# Substitutions in a minibinder against a diatom glutathione peroxidase

The target is glutathione peroxidase from Bacillariophyta.

Target sequence: MIRSLLLLVAYLATSAMAFSKASFYDLSATRSDGSIQSMEDCKGKVVYATNVASRLTRREYDQMKQLGERWGDDLMILAFPSMEFGGQEFSDDAEIQAFAEKQGFPGVLLKLGNVLGSDAPKVWQHLKTETGADDPDWNFQGKFLVDKEGTVSVPGDDLESDIAALM

Starting binder sequence: MEFVKAVMKHLKPELREEFKKKAKEAYKEKNKELIAFYRKRSKDSKLGIRSSGNSKKITEEIYEKAQKKLIEIAIEFLKKQ

Predicted starting complex, target first:
Amino acid sequence: MIRSLLLLVAYLATSAMAFSKASFYDLSATRSDGSIQSMEDCKGKVVYATNVASRLTRREYDQMKQLGERWGDDLMILAFPSMEFGGQEFSDDAEIQAFAEKQGFPGVLLKLGNVLGSDAPKVWQHLKTETGADDPDWNFQGKFLVDKEGTVSVPGDDLESDIAALM
Amino acid sequence: MEFVKAVMKHLKPELREEFKKKAKEAYKEKNKELIAFYRKRSKDSKLGIRSSGNSKKITEEIYEKAQKKLIEIAIEFLKKQ
């Protein structure tokens, strides 16, 4: 019994590592225009991912613009729009894209979707699982960093310093 | 994630939520260790204190520690049934 249990756990651990260590770079997401964003494009860059909305968000979009100005091509910002918090996101990807462009958003805007529960995009689910993070409580409250080798973490209160630490 | 899902398939339904909660705590602890390492490396670099450890090796060790803990949790729960 204990030998069989240890063999089962060893098999599960080995098989899961061999098959399910889908690195961040093996994933893709749908952009706001319907095209595919491969995470392979993030190799060698630091990634910042967050759940976004448009209404009442000028401060948060200004922050992302400033981060892009500081690090340019060394930083990839992935924005995950969602209507789930306070109805502050537009219901149309084209409106979200136009808003983000007007704010000078320097990253990749993904297709409008969910970030709560099992309906979240696979990239978002991967980020949550790797860090043990809870679902976000509000717009911009879900925040993830990916280092240049694909290791996922949740930043602390000083986002810019934590990004710099991964450069 | 795949390891946790695989273990849950072998657990009685009444144990799955508790197992998932414990597994999630292991991932949260891994995250705390990673952030602490990155912050210390950055702070030390700014103070000129550093000679390098291989950052990849250190983060792999943190990952391996978390994997060992997940395996221990899985054994604990599979033994309960």
């Amino acid at each position: 019994m204990i030998r069989s249990l240890l063999l089962l756990v060893a098999y599960l651990a080995t098989s899961a590592m061999a098959f399910s260590k889908a690195s961040f770079y093996d994933l893709s997401a749908t952009r706001s225009d319907g095209s595919i964003q491969s995470m392979e494009d993030c190799k060698g860059k630091v990634v910042y991912a967050t759940n976004v909305a448009s209404r009442l968000t000028r401060r948060e979009y200004d922050q992302m613009k400033q981060l892009g100005e500081r690090w340019g091509d060394d930083l990839m910002i992935l924005a995950f729009p969602s209507m789930e918090f306070g109805g502050q996101e537009f219901s149309d990807d084209a409106e979200i894209q136009a808003f983000a462009e007007k704010q000078g958003f320097p990253g990749v805007l993904l297709k409008l979707g969910n970030v709560l529960g099992s309906d979240a995009p696979k990239v978002w689910q991967h980020l949550k699982t790797e860090t043990g993070a809870d679902d976000p409580d509000w717009n911009f409250q879900g925040k993830f960093l990916v280092d240049k080798e694909g290791t996922v973490s949740v930043p602390g209160d000083d986002l810019e310093s934590d990004i710099a630490a991964l450069m | 994630m795949e390891f946790v899902k695989a273990v849950m398939k072998h657990l009685k339904p009444e144990l799955r939520e508790e197992f998932k909660k414990k597994a999630k705590e292991a991932y949260k602890e891994k995250n705390k260790e990673l952030i602490a390492f990155y912050r210390k490396r950055s702070k030390d670099s700014k103070l000129g204190i550093r000679s390098s450890g291989n950052s990849k090796k250190i983060t792999e060790e943190i990952y391996e520690k978390a994997q060992k803990k997940l395996i221990e949790i899985a054994i604990e729960f599979l033994k309960k049934q």

All structures and changes in binding described here are predicted, not measured.

Trial 1. As a result of R41P, predicted affinity decreases. Position 41, in the binder's second helix, makes no steady target contact as either residue, but the neighboring S42 loses its packing against target A165. Proline lacks a backbone amide hydrogen and distorts helices, so it probably acts by displacing its neighbors. The starting design remains the parent.

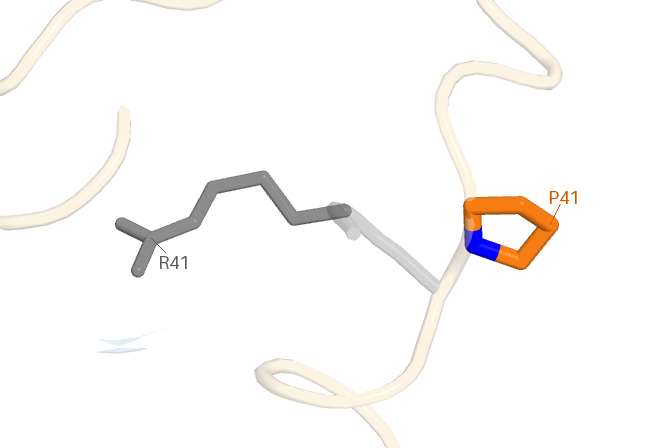
R41P, with the old binder overlaid on the new pose and no target residue near enough to draw; close-ups show old side chains in gray, new ones in orange and target residues in blue. These views use one predicted model apiece and draw its polar contacts as dashes; a bond that most other predictions lack is treated as absent in the text.

Trial 2. With the parent as the baseline, E2A/I35A sharply lowers predicted affinity. In the parent, E2 in the binder's opening loop rests on target A16, and I35 in the second helix packs against target S153 and V154. The variant cannot be placed reliably on the target. Shortening I35 may leave a cavity, but the two substitutions are not separated here.

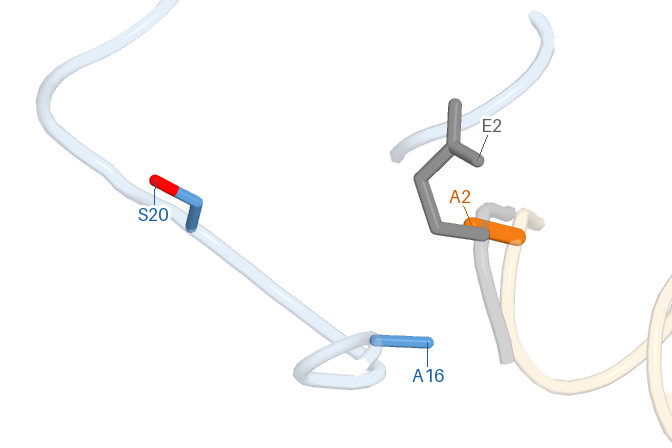
E2A beside target A16 and S20.

Trial 3. For E2K/A6I, the predicted binding verdict is unfavorable. The charge reversal at position 2 comes with loss of its contact with target A16. I6, in the first helix, packs on target L12 as alanine did, while binder H10 loses L12 and binder I71 loses target V9. The bulkier isoleucine may hold the target helix away, although either substitution could be responsible.

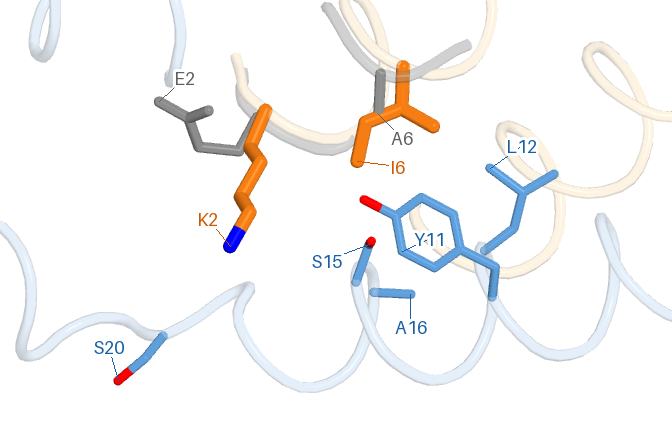
E2K/A6I with target Y11, L12, S15, A16 and S20.

Trial 4. When introduced into this binder, I35N is predicted to impair binding severely. Isoleucine packs on target S153 and V154, whereas the asparagine variant has no dependable bound pose. This single substitution shows that position 35 is sensitive. The smaller, polar amide probably gives up packing without forming hydrogen bonds that repay its burial.

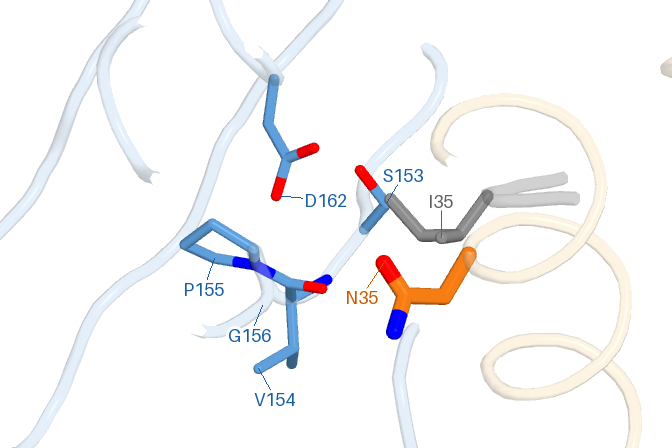
I35N near target S153, V154, P155 and D162.

Trial 5. With S45K, predicted affinity increases. Neither serine nor lysine at this second-helix position holds a target contact, and elsewhere binder H10 loses target L12 and binder K56 loses target E149. The contacts therefore do not explain the gain. Lysine favors helices more than serine does, which may help indirectly. The S45K design becomes the parent.

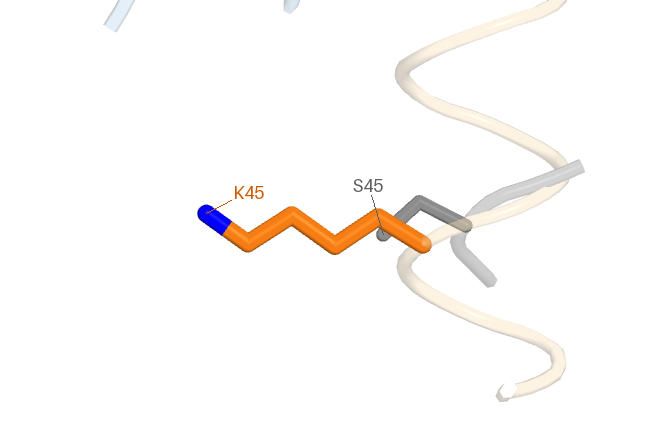
S45K, with no target residue close enough to be drawn.

Trial 6. Relative to the new parent, F3V keeps predicted affinity near baseline. F3, in the first helix, covers target V9, L12 and A13, while valine only grazes L12. Binder K56 regains target E149. An aromatic ring suits this nonpolar patch, yet it appears dispensable here. The parent keeps F3.

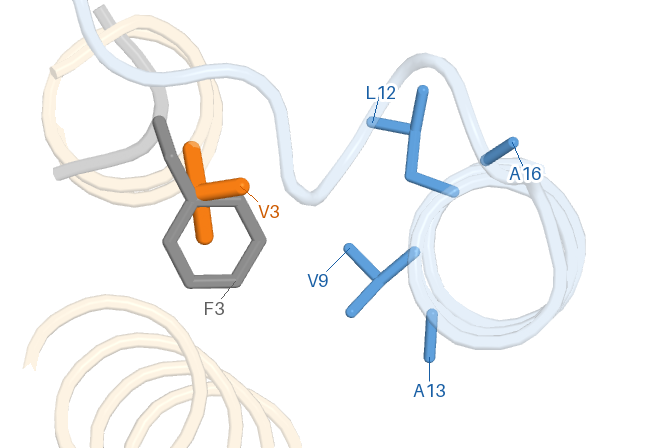
F3V facing target V9, L12, A13 and A16.

Trial 7. The predicted verdict on S42L is neutral. Serine in the second helix packs on target A165, and leucine extends that contact to A164. Binder K56 again picks up target E149. The target's alanines evidently accommodate a larger nonpolar neighbor but may offer too little surface to reward it. The parent is unchanged.

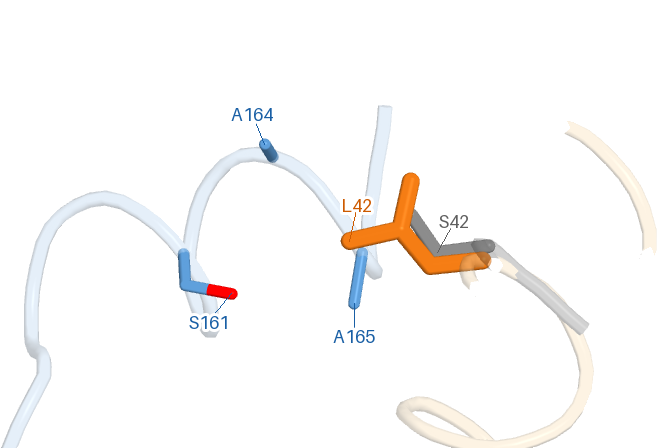
S42L alongside target S161, A164 and A165.

Trial 8. Introducing K56M/K79N has essentially no effect on predicted binding. Both sites lie in the third helix. K56 has no steady contact in the parent, and methionine just brushes target E149. N79 packs on target L5 as lysine did, suggesting that this contact needs no positive charge. Binder A6 and I71 lose target L12 and A13, respectively. Neither substitution is kept.

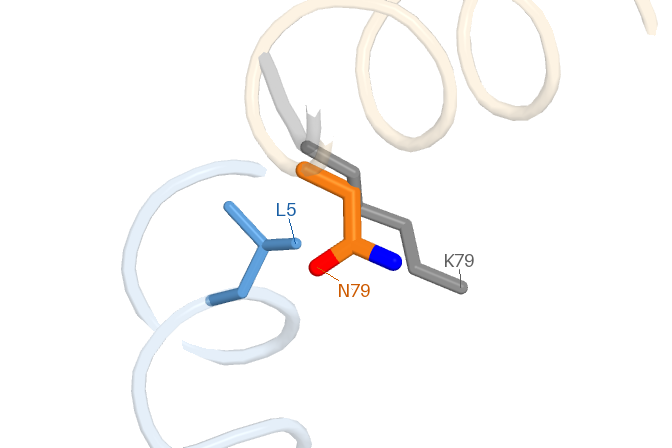
K79N next to target L5.

Trial 9. As a result of N31L/L78Y, predicted affinity falls steeply. In the parent, second-helix N31 packs on target S153 and V154 and hydrogen bonds to the V154 backbone, while third-helix L78 packs on target L5. No reliable pose emerges for the variant. A leucine side chain cannot replace the hydrogen bond, a plausible cause of the loss, but the larger tyrosine may also contribute.

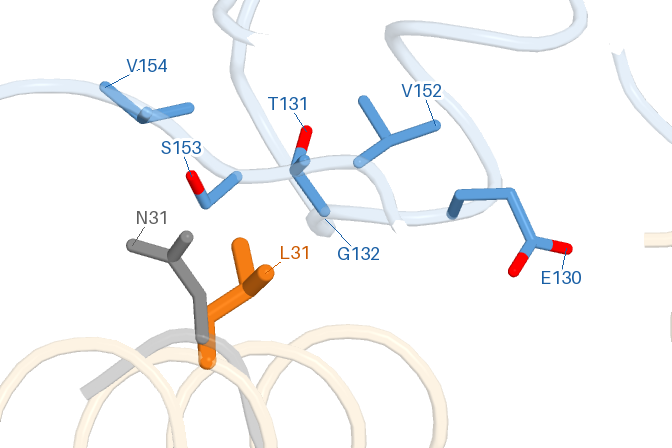
N31L, with the variant overlaid on the parent's pose, near target T131, S153 and V154.

Trial 10. Against the parent, L78H leaves predicted affinity about level. Histidine packs on target L5 as leucine does, although binder N31 loses target S153 and binder I75 loses target V9. Position 78 thus seems to tolerate a moderately sized polar ring. The parent retains leucine.

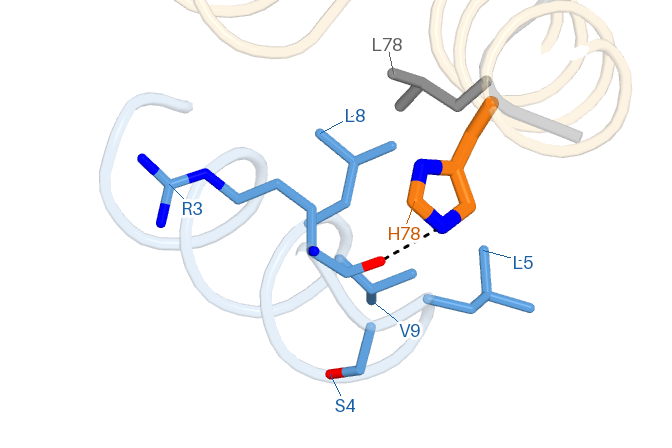
L78H with target S4, L5, L8 and V9.

Trial 11. For T59I, the predicted verdict is favorable. T59, in the third helix, has no steady contact, while isoleucine lightly touches target D147 and T151. At target E130, binder Y63 gains a hydrogen bond and binder K30 loses a salt bridge. Isoleucine keeps threonine's branched shape and adds nonpolar surface, which may help seat this helix near the target strand. The parent now carries S45K/T59I.

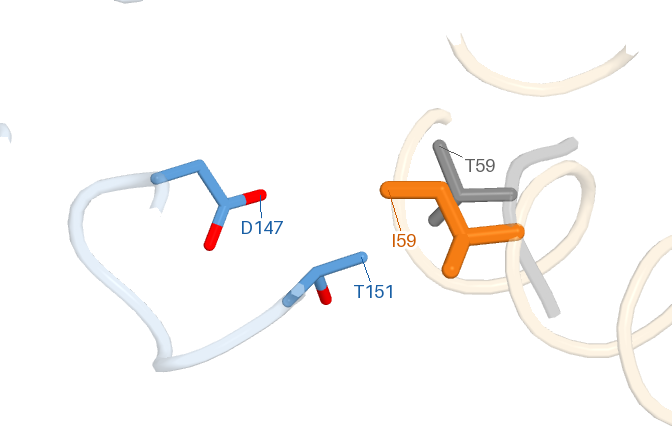
T59I beside target D147 and T151.

Trial 12. In this parent, I35G is predicted to impair binding greatly. The isoleucine packs on target S153, and without it the binder finds no convincing pose. Glycine removes the side chain and also destabilizes helices. Together with the alanine and asparagine variants, this suggests that position 35 needs enough bulk to fill the space over S153.

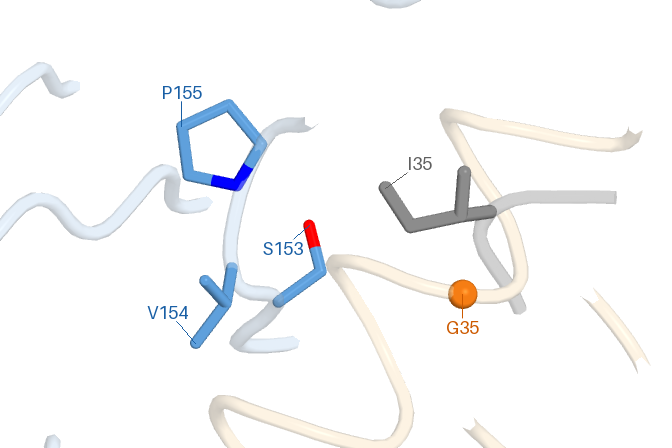
I35G, with the variant overlaid on the parent's pose, near target S153, V154 and P155.

Trial 13. With K56E, predicted affinity holds. Lysine makes glancing contact with target E149, and glutamate makes equally slight contact with target K21. Binder K30 recovers its salt bridge to target E130, while binder F3 loses target A16. Tolerance of a charge reversal, as of methionine earlier, suggests that position 56 is peripheral. The parent stands.

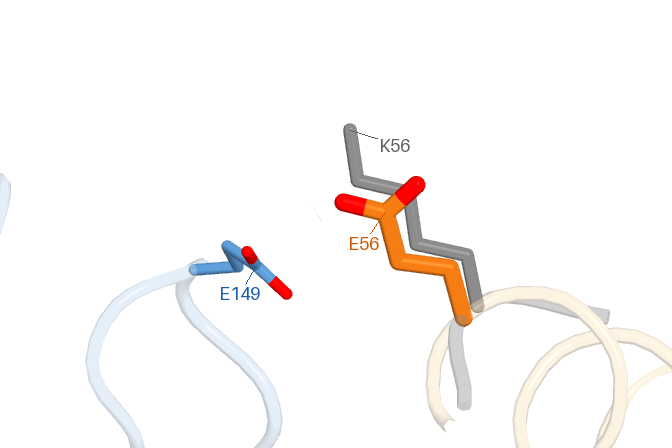
K56E near target E149.

Trial 14. Compared with the parent, Y38M/L78W lowers predicted affinity substantially. Second-helix Y38 hydrogen bonds to target D147 and packs on D147 and L166. Methionine packs on target T151 and L166 but forms no such bond. W78 reaches target L8 as well as L5.

Elsewhere, binder K30 and N31 gain target E130 and T131, respectively, while binder E2, H10 and I35 lose target A16, L8 and S153. The missing hydroxyl, the bulky tryptophan or both may be shifting the interface.

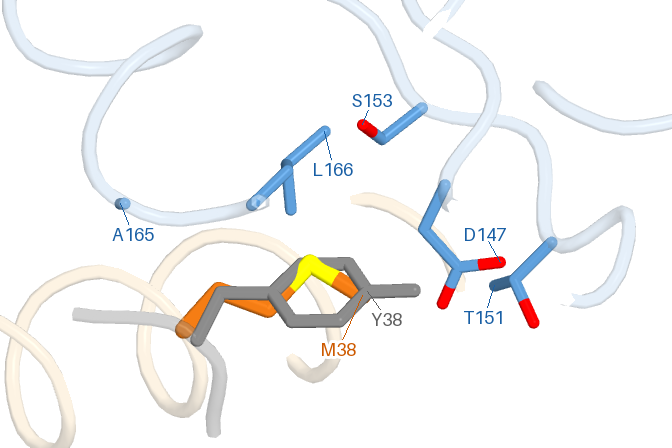
Y38M among target D147, T151, S153 and L166.

Trial 15. For N31D/Y38F, the predicted verdict is strongly unfavorable. The parent's N31 hydrogen bonds to the target V154 backbone and its Y38 to target D147, but the variant has no trustworthy placement. Both substitutions preserve shape while removing a hydrogen bond donor, and aspartate also adds a charge that is costly to bury. Polar pairing probably matters here, though the loss cannot be assigned to either site alone.

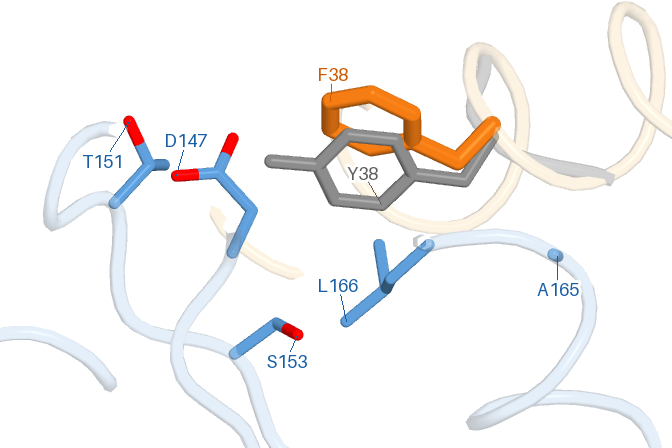
Y38F, with the variant overlaid on the parent's pose, near target D147, T151 and L166.

Trial 16. When introduced into the parent, L34M markedly impairs predicted binding. Both residues pack on target T151 from the second helix, while more distant contacts disappear: binder F3 loses target A16, and binder I71 loses target A13. These changes do not readily explain so large a drop. Branched leucine may position the helix more precisely than flexible methionine.

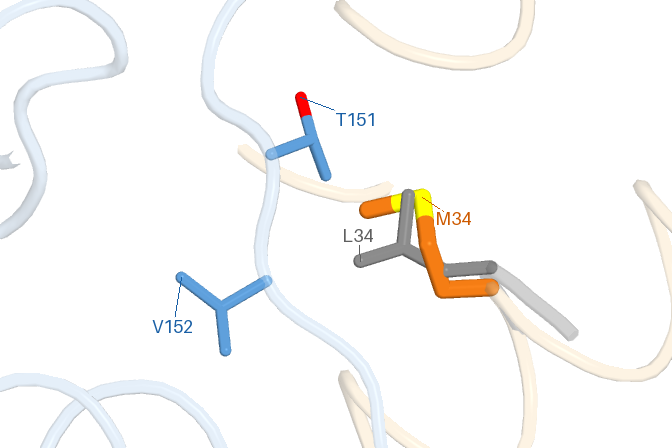
L34M against target T151 and V152.

Trial 17. As a result of I35H/Y63K, predicted affinity increases greatly. Where I35 only packs on target S153, H35 packs on S153 and D162 and hydrogen bonds to S153 and the V154 backbone. In the third helix, K63 keeps tyrosine's packing on target T151 and hydrogen bonds to T151 instead of target E130.

Binder I59 now packs on T151, and binder Y27 gains target T131 and G132 while losing E130. Binder E2 and K24 lose target A16 and G132, respectively. Histidine appears to supply both the bulk that the smaller replacements lack and polar groups suited to this strand, but its share cannot be separated from that of K63. Both substitutions are kept.

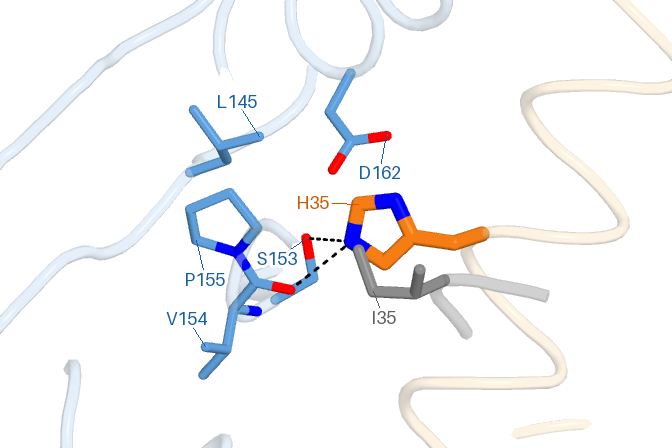
I35H with target L145, S153, V154, P155 and D162.

The best design carries I35H/S45K/T59I/Y63K. It is predicted to bind far better than the starting design, and its interface is modelled with confidence.

Final binder sequence: MEFVKAVMKHLKPELREEFKKKAKEAYKEKNKELHAFYRKRSKDKKLGIRSSGNSKKIIEEIKEKAQKKLIEIAIEFLKKQ

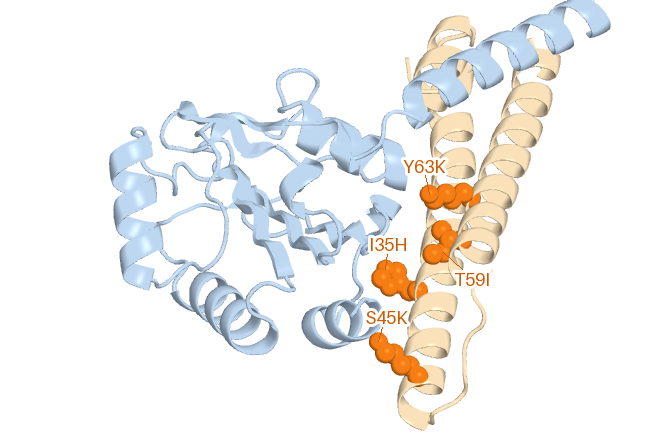
The final complex, with the target in pale blue, the binder in pale orange and side chains that differ from the start as orange spheres.

The predictions favor a binder whose second helix fits closely against target D147, T151, S153 and V154. Binder position 34 prefers leucine to methionine, and position 35 appears to need a sizable side chain, with hydrogen-bonding histidine the best seen when paired with K63. N31 and Y38 are worth preserving as partners for the target V154 backbone and D147, although they are changed only in double substitutions. Nonpolar I59 and hydrogen-bonding K63 complete the contact around target T151, and lysine at 45 helps without touching the target.

The binder's first and third helices also cover the nonpolar target helix from L5 to A16. This patch seems more forgiving, as binder positions 3, 78 and 79 accept some replacements with little predicted change, as do 42 and 56 elsewhere. The predictions argue against proline at 41, methionine at 34 and small residues at 35. More tentatively, they also disfavor removing the donors at 31 and 38, placing tyrosine or tryptophan at 78, and combining lysine at 2 with isoleucine at 6.